A minibinder against a gamma-butyrobetaine hydroxylase-like domain

The target is a gamma-butyrobetaine hydroxylase-like N-terminal domain-containing protein from Nitrospirota.

Target sequence: MKPVPKEVMPHGGNSVRILWQDEHESIYTNVYLRESCQCAECIHEWTGEKLIPPGKISPDVRPISVTSVGNYAVSIHFSDGHQTGVYSFDLLRKICPCSLCQAA

Starting design, 64 residues: RRRRVREIIVFFYDENGNYYYIVFVIEEEEDDDDDEYMYPYYRGYAPNEAAARAEVERILAALQ

This is the structural model for those sequences.
């Protein structure tokens, strides 16, 4: 079953909550989302290596705009000026930090 | 003429800290390829989450 969000919302001032159509709930810190960006500025296209060290991202980073990309992803713009982040729903579900998703 | 319709509701604080909502409407047809309509986009500001949710509910009801 393809993962599809029902709601995406801010959570606790430093996080984003996604409620999924299957009723699963994911909570991602803003920093974690920013660190998980897969765009060409963040991930080497051929090797998959992260190009931005985790410590370089401001702990105050947060989403400031969210838009749709097709029926499969969202684009998230961050307060640090990073605007190339596209997060597929498959990616978001895969990186959900909860123990159930990480054990799979 | 019924399509499989899903709504994705997004809330966020914008750059200035204003609470914002967007309703993305996804229409999917079982057939081919072109199916990624993420519109219409209903959006606006609200003073808080409860007010934003109330407006979203009104929008969703109007889409029925």
């Amino acid at each position: 079953m393809k993962p599809v969000p029902k709601e995406v919302m801010p959570h606790g001032g430093n996080s984003v909550r996604i409620l999924w159509q299957d009723e699963h709930e994911s909570i991602y810190t803003n920093v974690y989302l920013r660190e998980s960006c897969q765009c060409a500025e963040c991930i080497h296209e051929w090797t998959g290596e992260k190009l931005i060290p985790p410590g370089k991202i401001s702990p105050d980073v947060r989403p400031i705009s969210v838009t749709s990309v097709g029926n499969y992803a969202v684009s998230i713009h961050f307060s640090d000026g990073h605007q190339t982040g596209v997060y597929s729903f498959d990616l978001l579900r895969k990186i959900c930090p909860c123990s159930l998703c990480q054990a799979a | 003429r019924r399509r499989r319709v899903r709504e994705i509701i997004v809330f966020f604080y914008d750059e200035n800290g204003n609470y914002y909502y967007i309703v993305f409407v996804i229409e999917e047809e079982e057939d081919d390829d072109d199916d990624e309509y993420m519109y219409p986009y209903y959006r606006g500001y609200a003073p808080n989450e409860a007010a934003a949710r109330a407006e979203v509910e009104r929008i969703l009801a109007a889409l029925q």

The site consists largely of target strands and adjoining loops. The binder's first strand pairs with the target's, Ile9 and Phe11 making backbone hydrogen bonds along target residues Lys6 to Val8. Binder Ile8, Val10 and Phe12 cover a mostly nonpolar surface that includes target Pro5, Val8, Ile64, Val66 and Phe89. The binder's second and third strands reach the target between Thr67 and Asn71, and Arg53 in its helix forms a salt bridge with target Glu7. All structures and changes in binding described here are computed, not measured.

Each variant is made from the working design, the best so far, and compared with it. The first, E15D, shortens a loop glutamate that lies against target Ile64 and makes a backbone hydrogen bond to target Arg62. Predicted affinity is essentially unchanged, and the substitution is not kept. Asp15 retains the packing but loses the bond, which seems to contribute little.

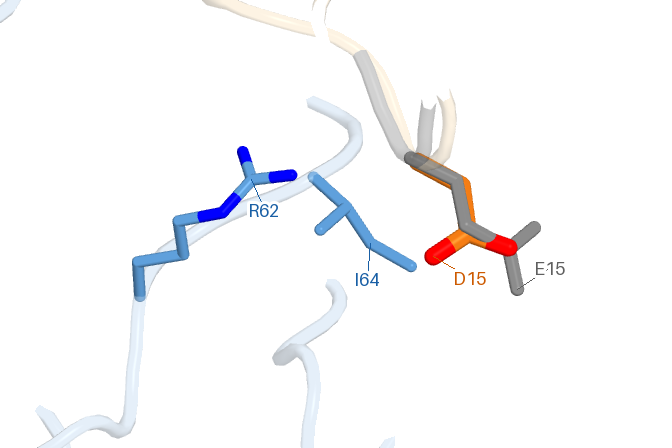
E15D near target Arg62 and Ile64, with the old side chain gray, the new one orange and target residues blue. Here and below, any dashes link polar atoms that lie close in one sampled model; some don't hold up in repeat predictions, and the text doesn't count them.

F24N replaces a second-strand ring resting on target Thr67 and Ser68. The variant is predicted to bind about as tightly, and Phe24 stays. Asn24 gives up Thr67 but touches Ser68 and hydrogen bonds to it, so a polar contact may offset the lost packing on this hydroxyl-bearing patch.

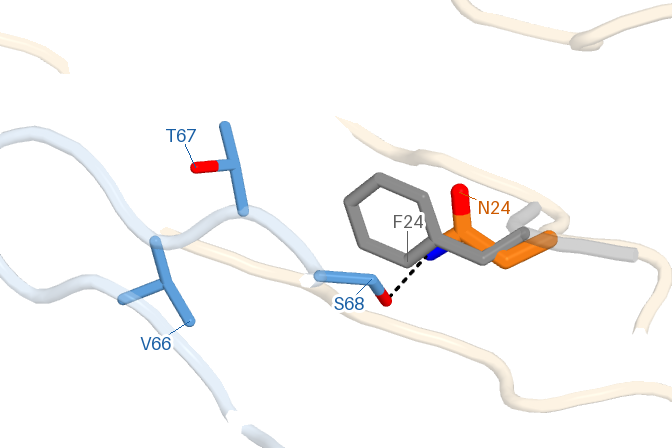
F24N beside target Val66, Thr67 and Ser68.

E36A trims a third-strand glutamate that only grazes target Gly70 and Asn71. Predicted affinity increases, and this becomes the working design. Ala36 makes a backbone hydrogen bond to Asn71 and sits against target Tyr72. That tyrosine also gains packing from binder Ile26 and a hydrogen bond from binder Glu28, while the backbone of binder Glu7 bonds to target Gln21. A small, uncharged side chain probably lets the binder settle closer to the target loop.

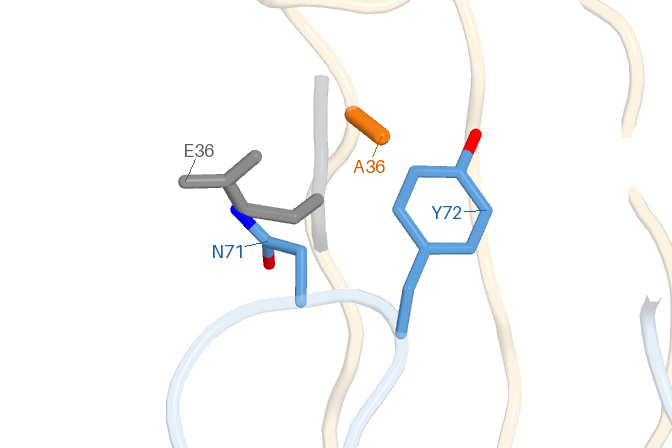
E36A with target Asn71 and Tyr72, the old binder overlaid on the new pose.

F12W enlarges a first-strand ring that contacts target Ile64, Ser65 and Val66. The variant is predicted to bind more weakly and is set aside. Trp12 keeps Ile64 but otherwise turns to target Met9, Pro10, Val16 and Pro63, hydrogen bonding to the Pro63 backbone. Binder Tyr13 and Asp14 both lose their backbone bonds to target Arg62. The bulkier indole appears to find room at its neighbors' expense.

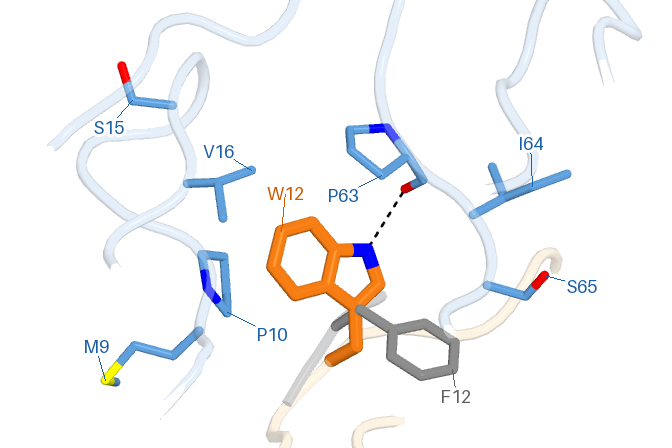
F12W among target Met9, Pro10, Val16, Pro63, Ile64 and Ser65.

E15M changes the loop glutamate, which now touches only target Ile64. Predicted affinity decreases sharply, and Glu15 is retained. Met15 still meets Ile64, but contacts shift at the far end of the first strand. Binder Ile8 leaves target Val4 and Pro5, binder Ile9 picks up Val4, and the hydrogen bonds to target Gln21 rearrange. This shift may be the cost, though the local contacts do not explain it.

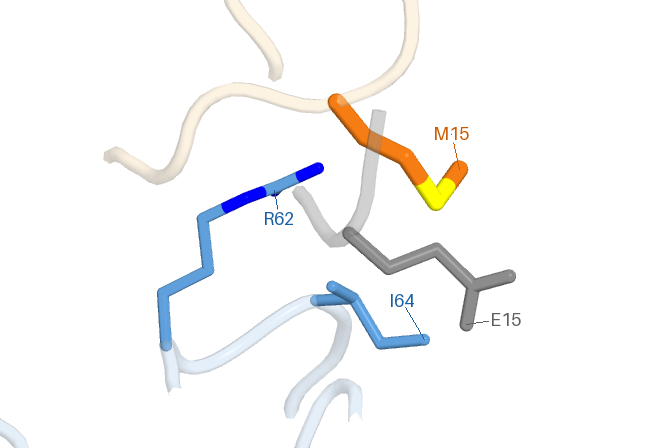
E15M with target Arg62 and Ile64, the old binder overlaid on the new pose.

R6L replaces a first-strand arginine lying against target Val4 and Gln21. The variant is level by the score and is not adopted. Leu6 touches only Val4, which binder Ile26 now also reaches. The positive charge seems dispensable.

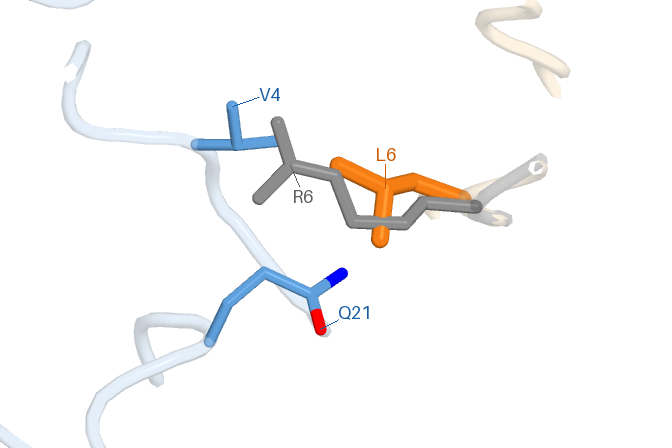
R6L beside target Val4 and Gln21.

Y20M alters a second-strand tyrosine with no persistent target contact. Predicted affinity holds steady, and Tyr20 stays. Met20 makes no lasting contact either, which presumably explains the tolerance.

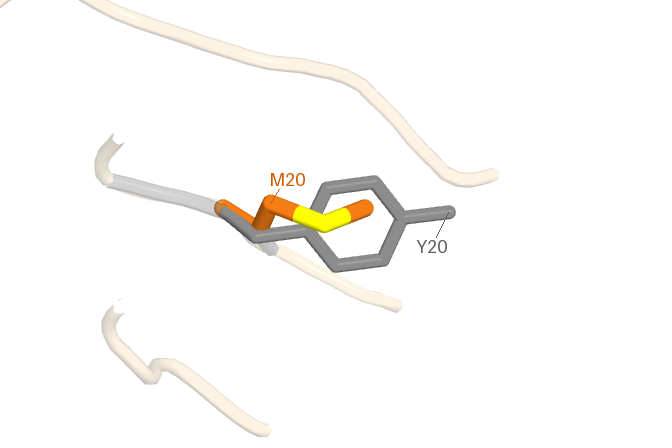
Y20M, with no target residue close enough to draw.

D33P and M38L come together. Binder Asp33, in a loop, brushes target Tyr72, while third-strand Met38 contacts target Ser68, Asn71 and Phe89 and makes a backbone hydrogen bond to Asn71. The variant is predicted to bind more tightly, and both substitutions join E36A in the working design. The Pro33 backbone hydrogen bonds to Tyr72, and Leu38 keeps all three packing partners without the bond to Asn71. Proline may stiffen the loop, and leucine may fill the same space with less flexibility to lose, but their contributions cannot be separated.

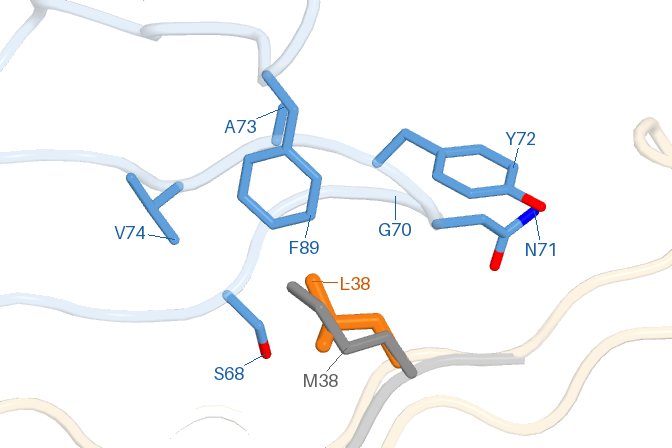
M38L among target Ser68, Asn71, Tyr72, Phe89 and nearby residues.

V5R and E15A change a first-strand valine that lacks a stable target contact and the glutamate beside target Ile64. Predicted binding is much the same, and neither is kept. Arg5 finds no regular partner, while even the short Ala15 reaches Ile64.

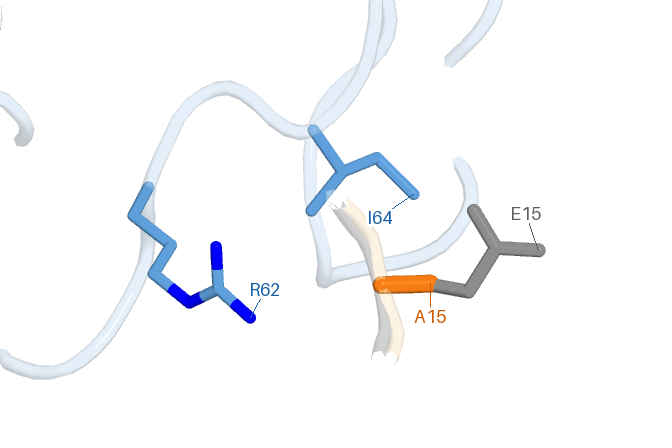
E15A from the paired variant, with target Arg62 and Ile64.

E15A alone removes the same carboxylate next to target Ile64. The variant is equivalent by the score, leaving the working design as it is. Ala15 preserves the contact, suggesting that neither charge nor length is needed there.

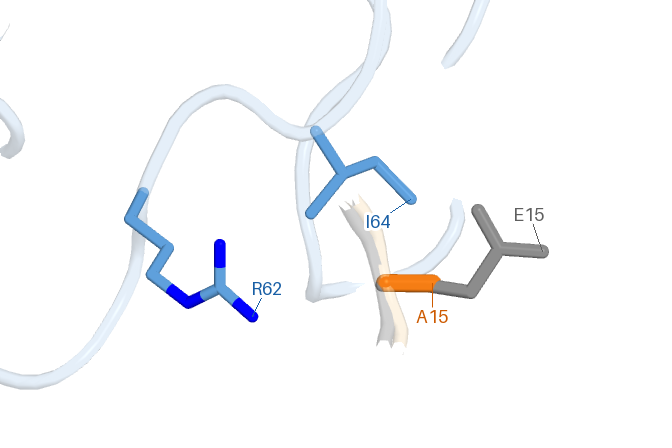
E15A beside target Arg62 and Ile64.

I26L moves the branch point of a second-strand side chain that leans on target Tyr72. Predicted affinity hardly changes, and Ile26 remains. Leu26 touches target Val4 as well as Tyr72, and binder Leu38 gains a backbone bond to target Asn71. The added contacts bring no evident benefit.

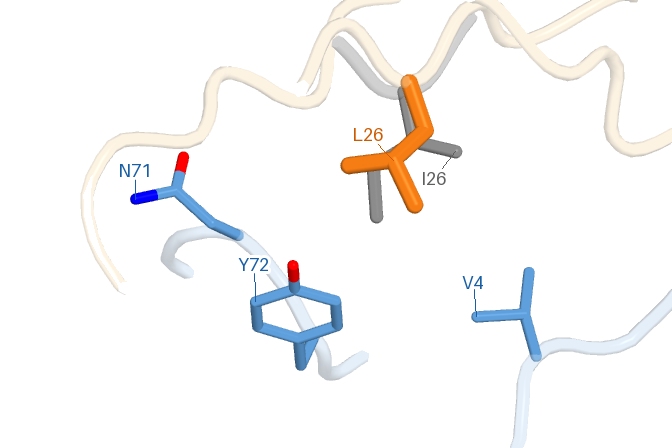
I26L with target Val4, Asn71 and Tyr72.

E15A and I26L are then combined, at the contacts with target Ile64 and Tyr72 respectively. The pair is predicted to bind about as well as the working design and is not carried forward. The contacts of the single variants recur, with no sign of cooperation.

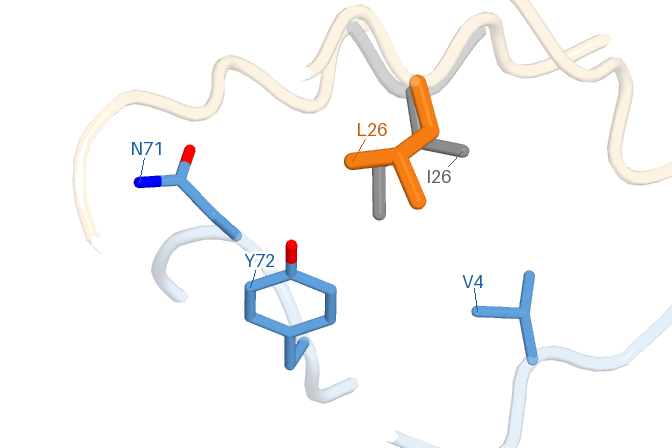
I26L from the paired variant, with target Val4, Asn71 and Tyr72.

E15A, beside target Ile64, is next paired with Y42A, which removes a third-strand ring that has no consistent target partner. Predicted affinity is similar, and neither is adopted. Ala15 keeps its contact and Ala42 gains none. Binder Ala36 stops packing against target Asn71, apparently at little cost.

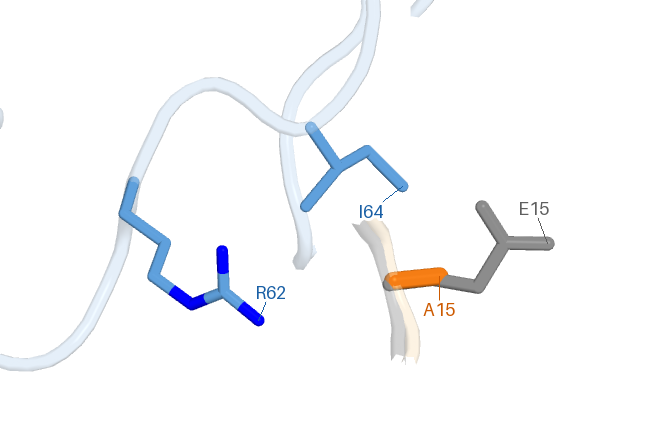
E15A near target Arg62 and Ile64.

Y37E puts a carboxylate in place of a third-strand tyrosine that only skims target Asn71. The variant is predicted to bind far more weakly and is discarded. Glu37 has no stable target contact. Binder Arg6 and Glu7 lose target Gln21, and binder Ile26 loses target Tyr72, although binder Ile9 gains packing on target Glu7. Tyrosine suits strands better than glutamate does, so it may support the shape of the sheet that presents these other residues.

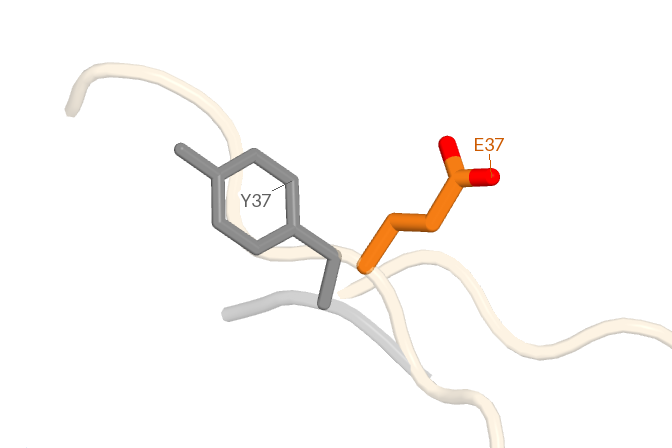
Y37E, the old binder overlaid on the new pose, with no target residue close enough to draw.

A36E and L38M restore two starting residues. Binder Ala36 contacts target Asn71 and Tyr72, and binder Leu38 contacts target Ser68, Asn71 and Phe89. The variant is inferior by the score, so Ala36 and Leu38 stay. Glu36 gains a salt bridge to target Lys2 and Met38 a backbone bond to Asn71, but binder Glu28 loses its hold on Tyr72 and binder Arg6 leaves target Gln21. These losses plausibly outweigh the gains. The result fits the earlier preference for Ala36, though Met38 may share responsibility.

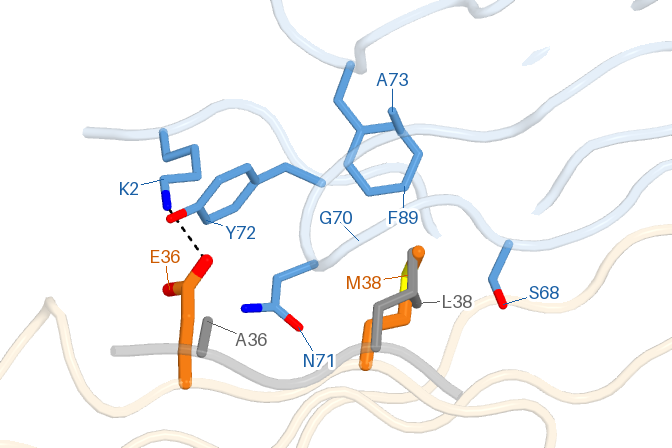
A36E and L38M among target residues including Lys2, Ser68, Asn71, Tyr72 and Phe89.

A54R adds a charge at a helix position without sustained target contact. Predicted affinity is about the same, and Ala54 is retained. Arg54 likewise fails to engage the target.

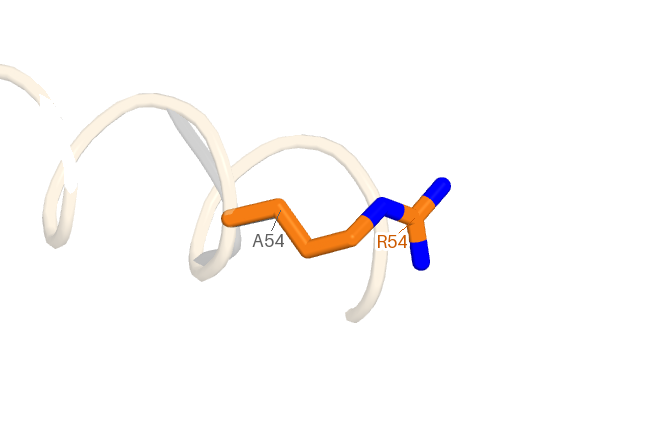
A54R, with no target residue near enough to show.

E15D and E49F replace the loop glutamate on target Ile64 and a helix glutamate on target Met9. Predicted affinity decreases, and the pair is dropped. Both new residues keep those partners, while binder Ile22 gains target Val66 and binder Ala36 loses its packing on target Asn71. Since E15D is neutral in the starting design, suspicion falls on Phe49, but no variant isolates it and the contacts offer no clear cause.

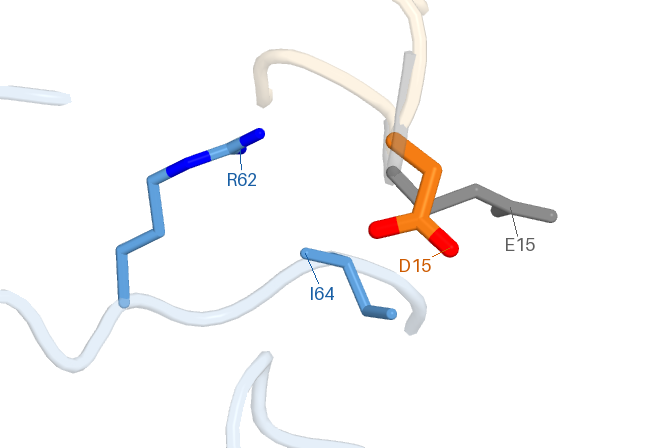
E15D from the paired variant, with target Arg62 and Ile64.

Y20M returns, now alongside Pro33 and Leu38, with the tyrosine still lacking a regular target partner. The variant is again comparable by the score and is not kept. Met20 remains outside the interface.

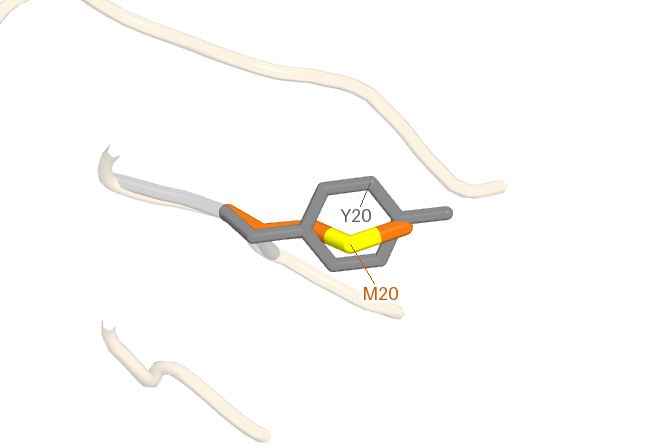
Y20M, with no target residue within drawing range.

A62Q lengthens a helix residue that makes no lasting contact with the target. Predicted binding is effectively unaltered, and Ala62 stays. Gln62 gains no partner, consistent with a position uninvolved in recognition.

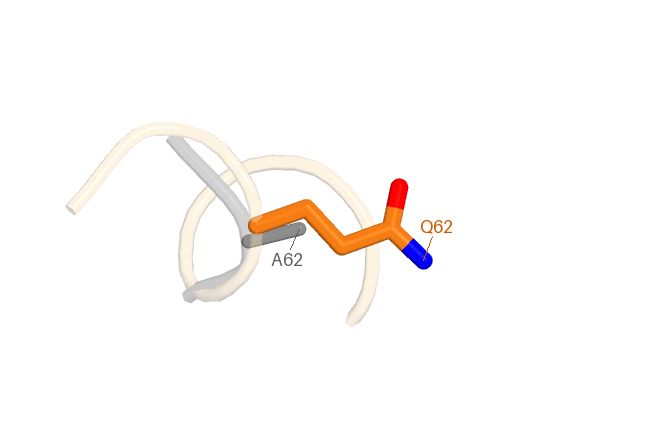
A62Q, with no target residue close enough to appear.

The best design overall carries D33P, E36A and M38L. It is predicted to bind far more tightly than the starting design, and its interface is modelled with confidence.

Final design: RRRRVREIIVFFYDENGNYYYIVFVIEEEEDDPDDAYLYPYYRGYAPNEAAARAEVERILAALQ

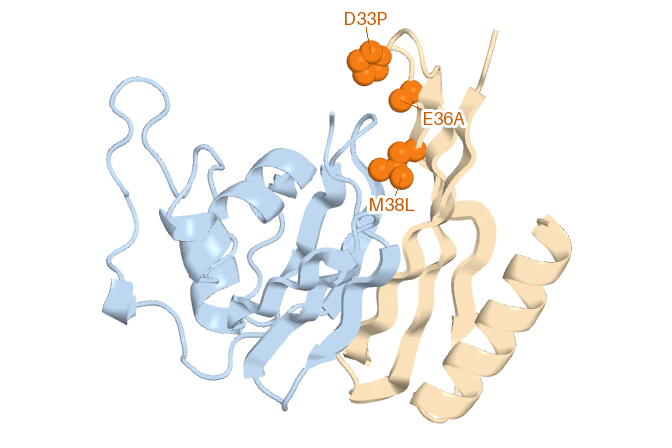
The final complex, with the target pale blue, the binder pale orange and the side chains changed by D33P, E36A and M38L as orange spheres.

The predictions favor a binder that pairs with the target strand through the backbones of Ile9 and Phe11 and covers the adjoining nonpolar surface with hydrophobic side chains at 8, 10 and 12. Phenylalanine suits position 12 better than tryptophan. Backbone hydrogen bonds flank this stretch, from binder Glu7 to target Gln21 and from binder Tyr13 and Asp14 to target Arg62. The salt bridge from binder Arg53 persists, though its value is untested.

The predicted gains arise around target Asn71 and Tyr72. Here the favored binder has a small alanine at 36 and the combination of Pro33 and Leu38, with a branched aliphatic residue at 26 and the hydrogen-bonding Glu28 against Tyr72. Binder position 6 tolerates leucine, 24 asparagine, and 15 alanine or aspartate. The predictions argue most strongly against methionine at 15 and glutamate in place of Tyr37, and also against the pairs A36E with L38M and E15D with E49F. A new hydrogen bond or salt bridge is best judged together with the contacts lost elsewhere.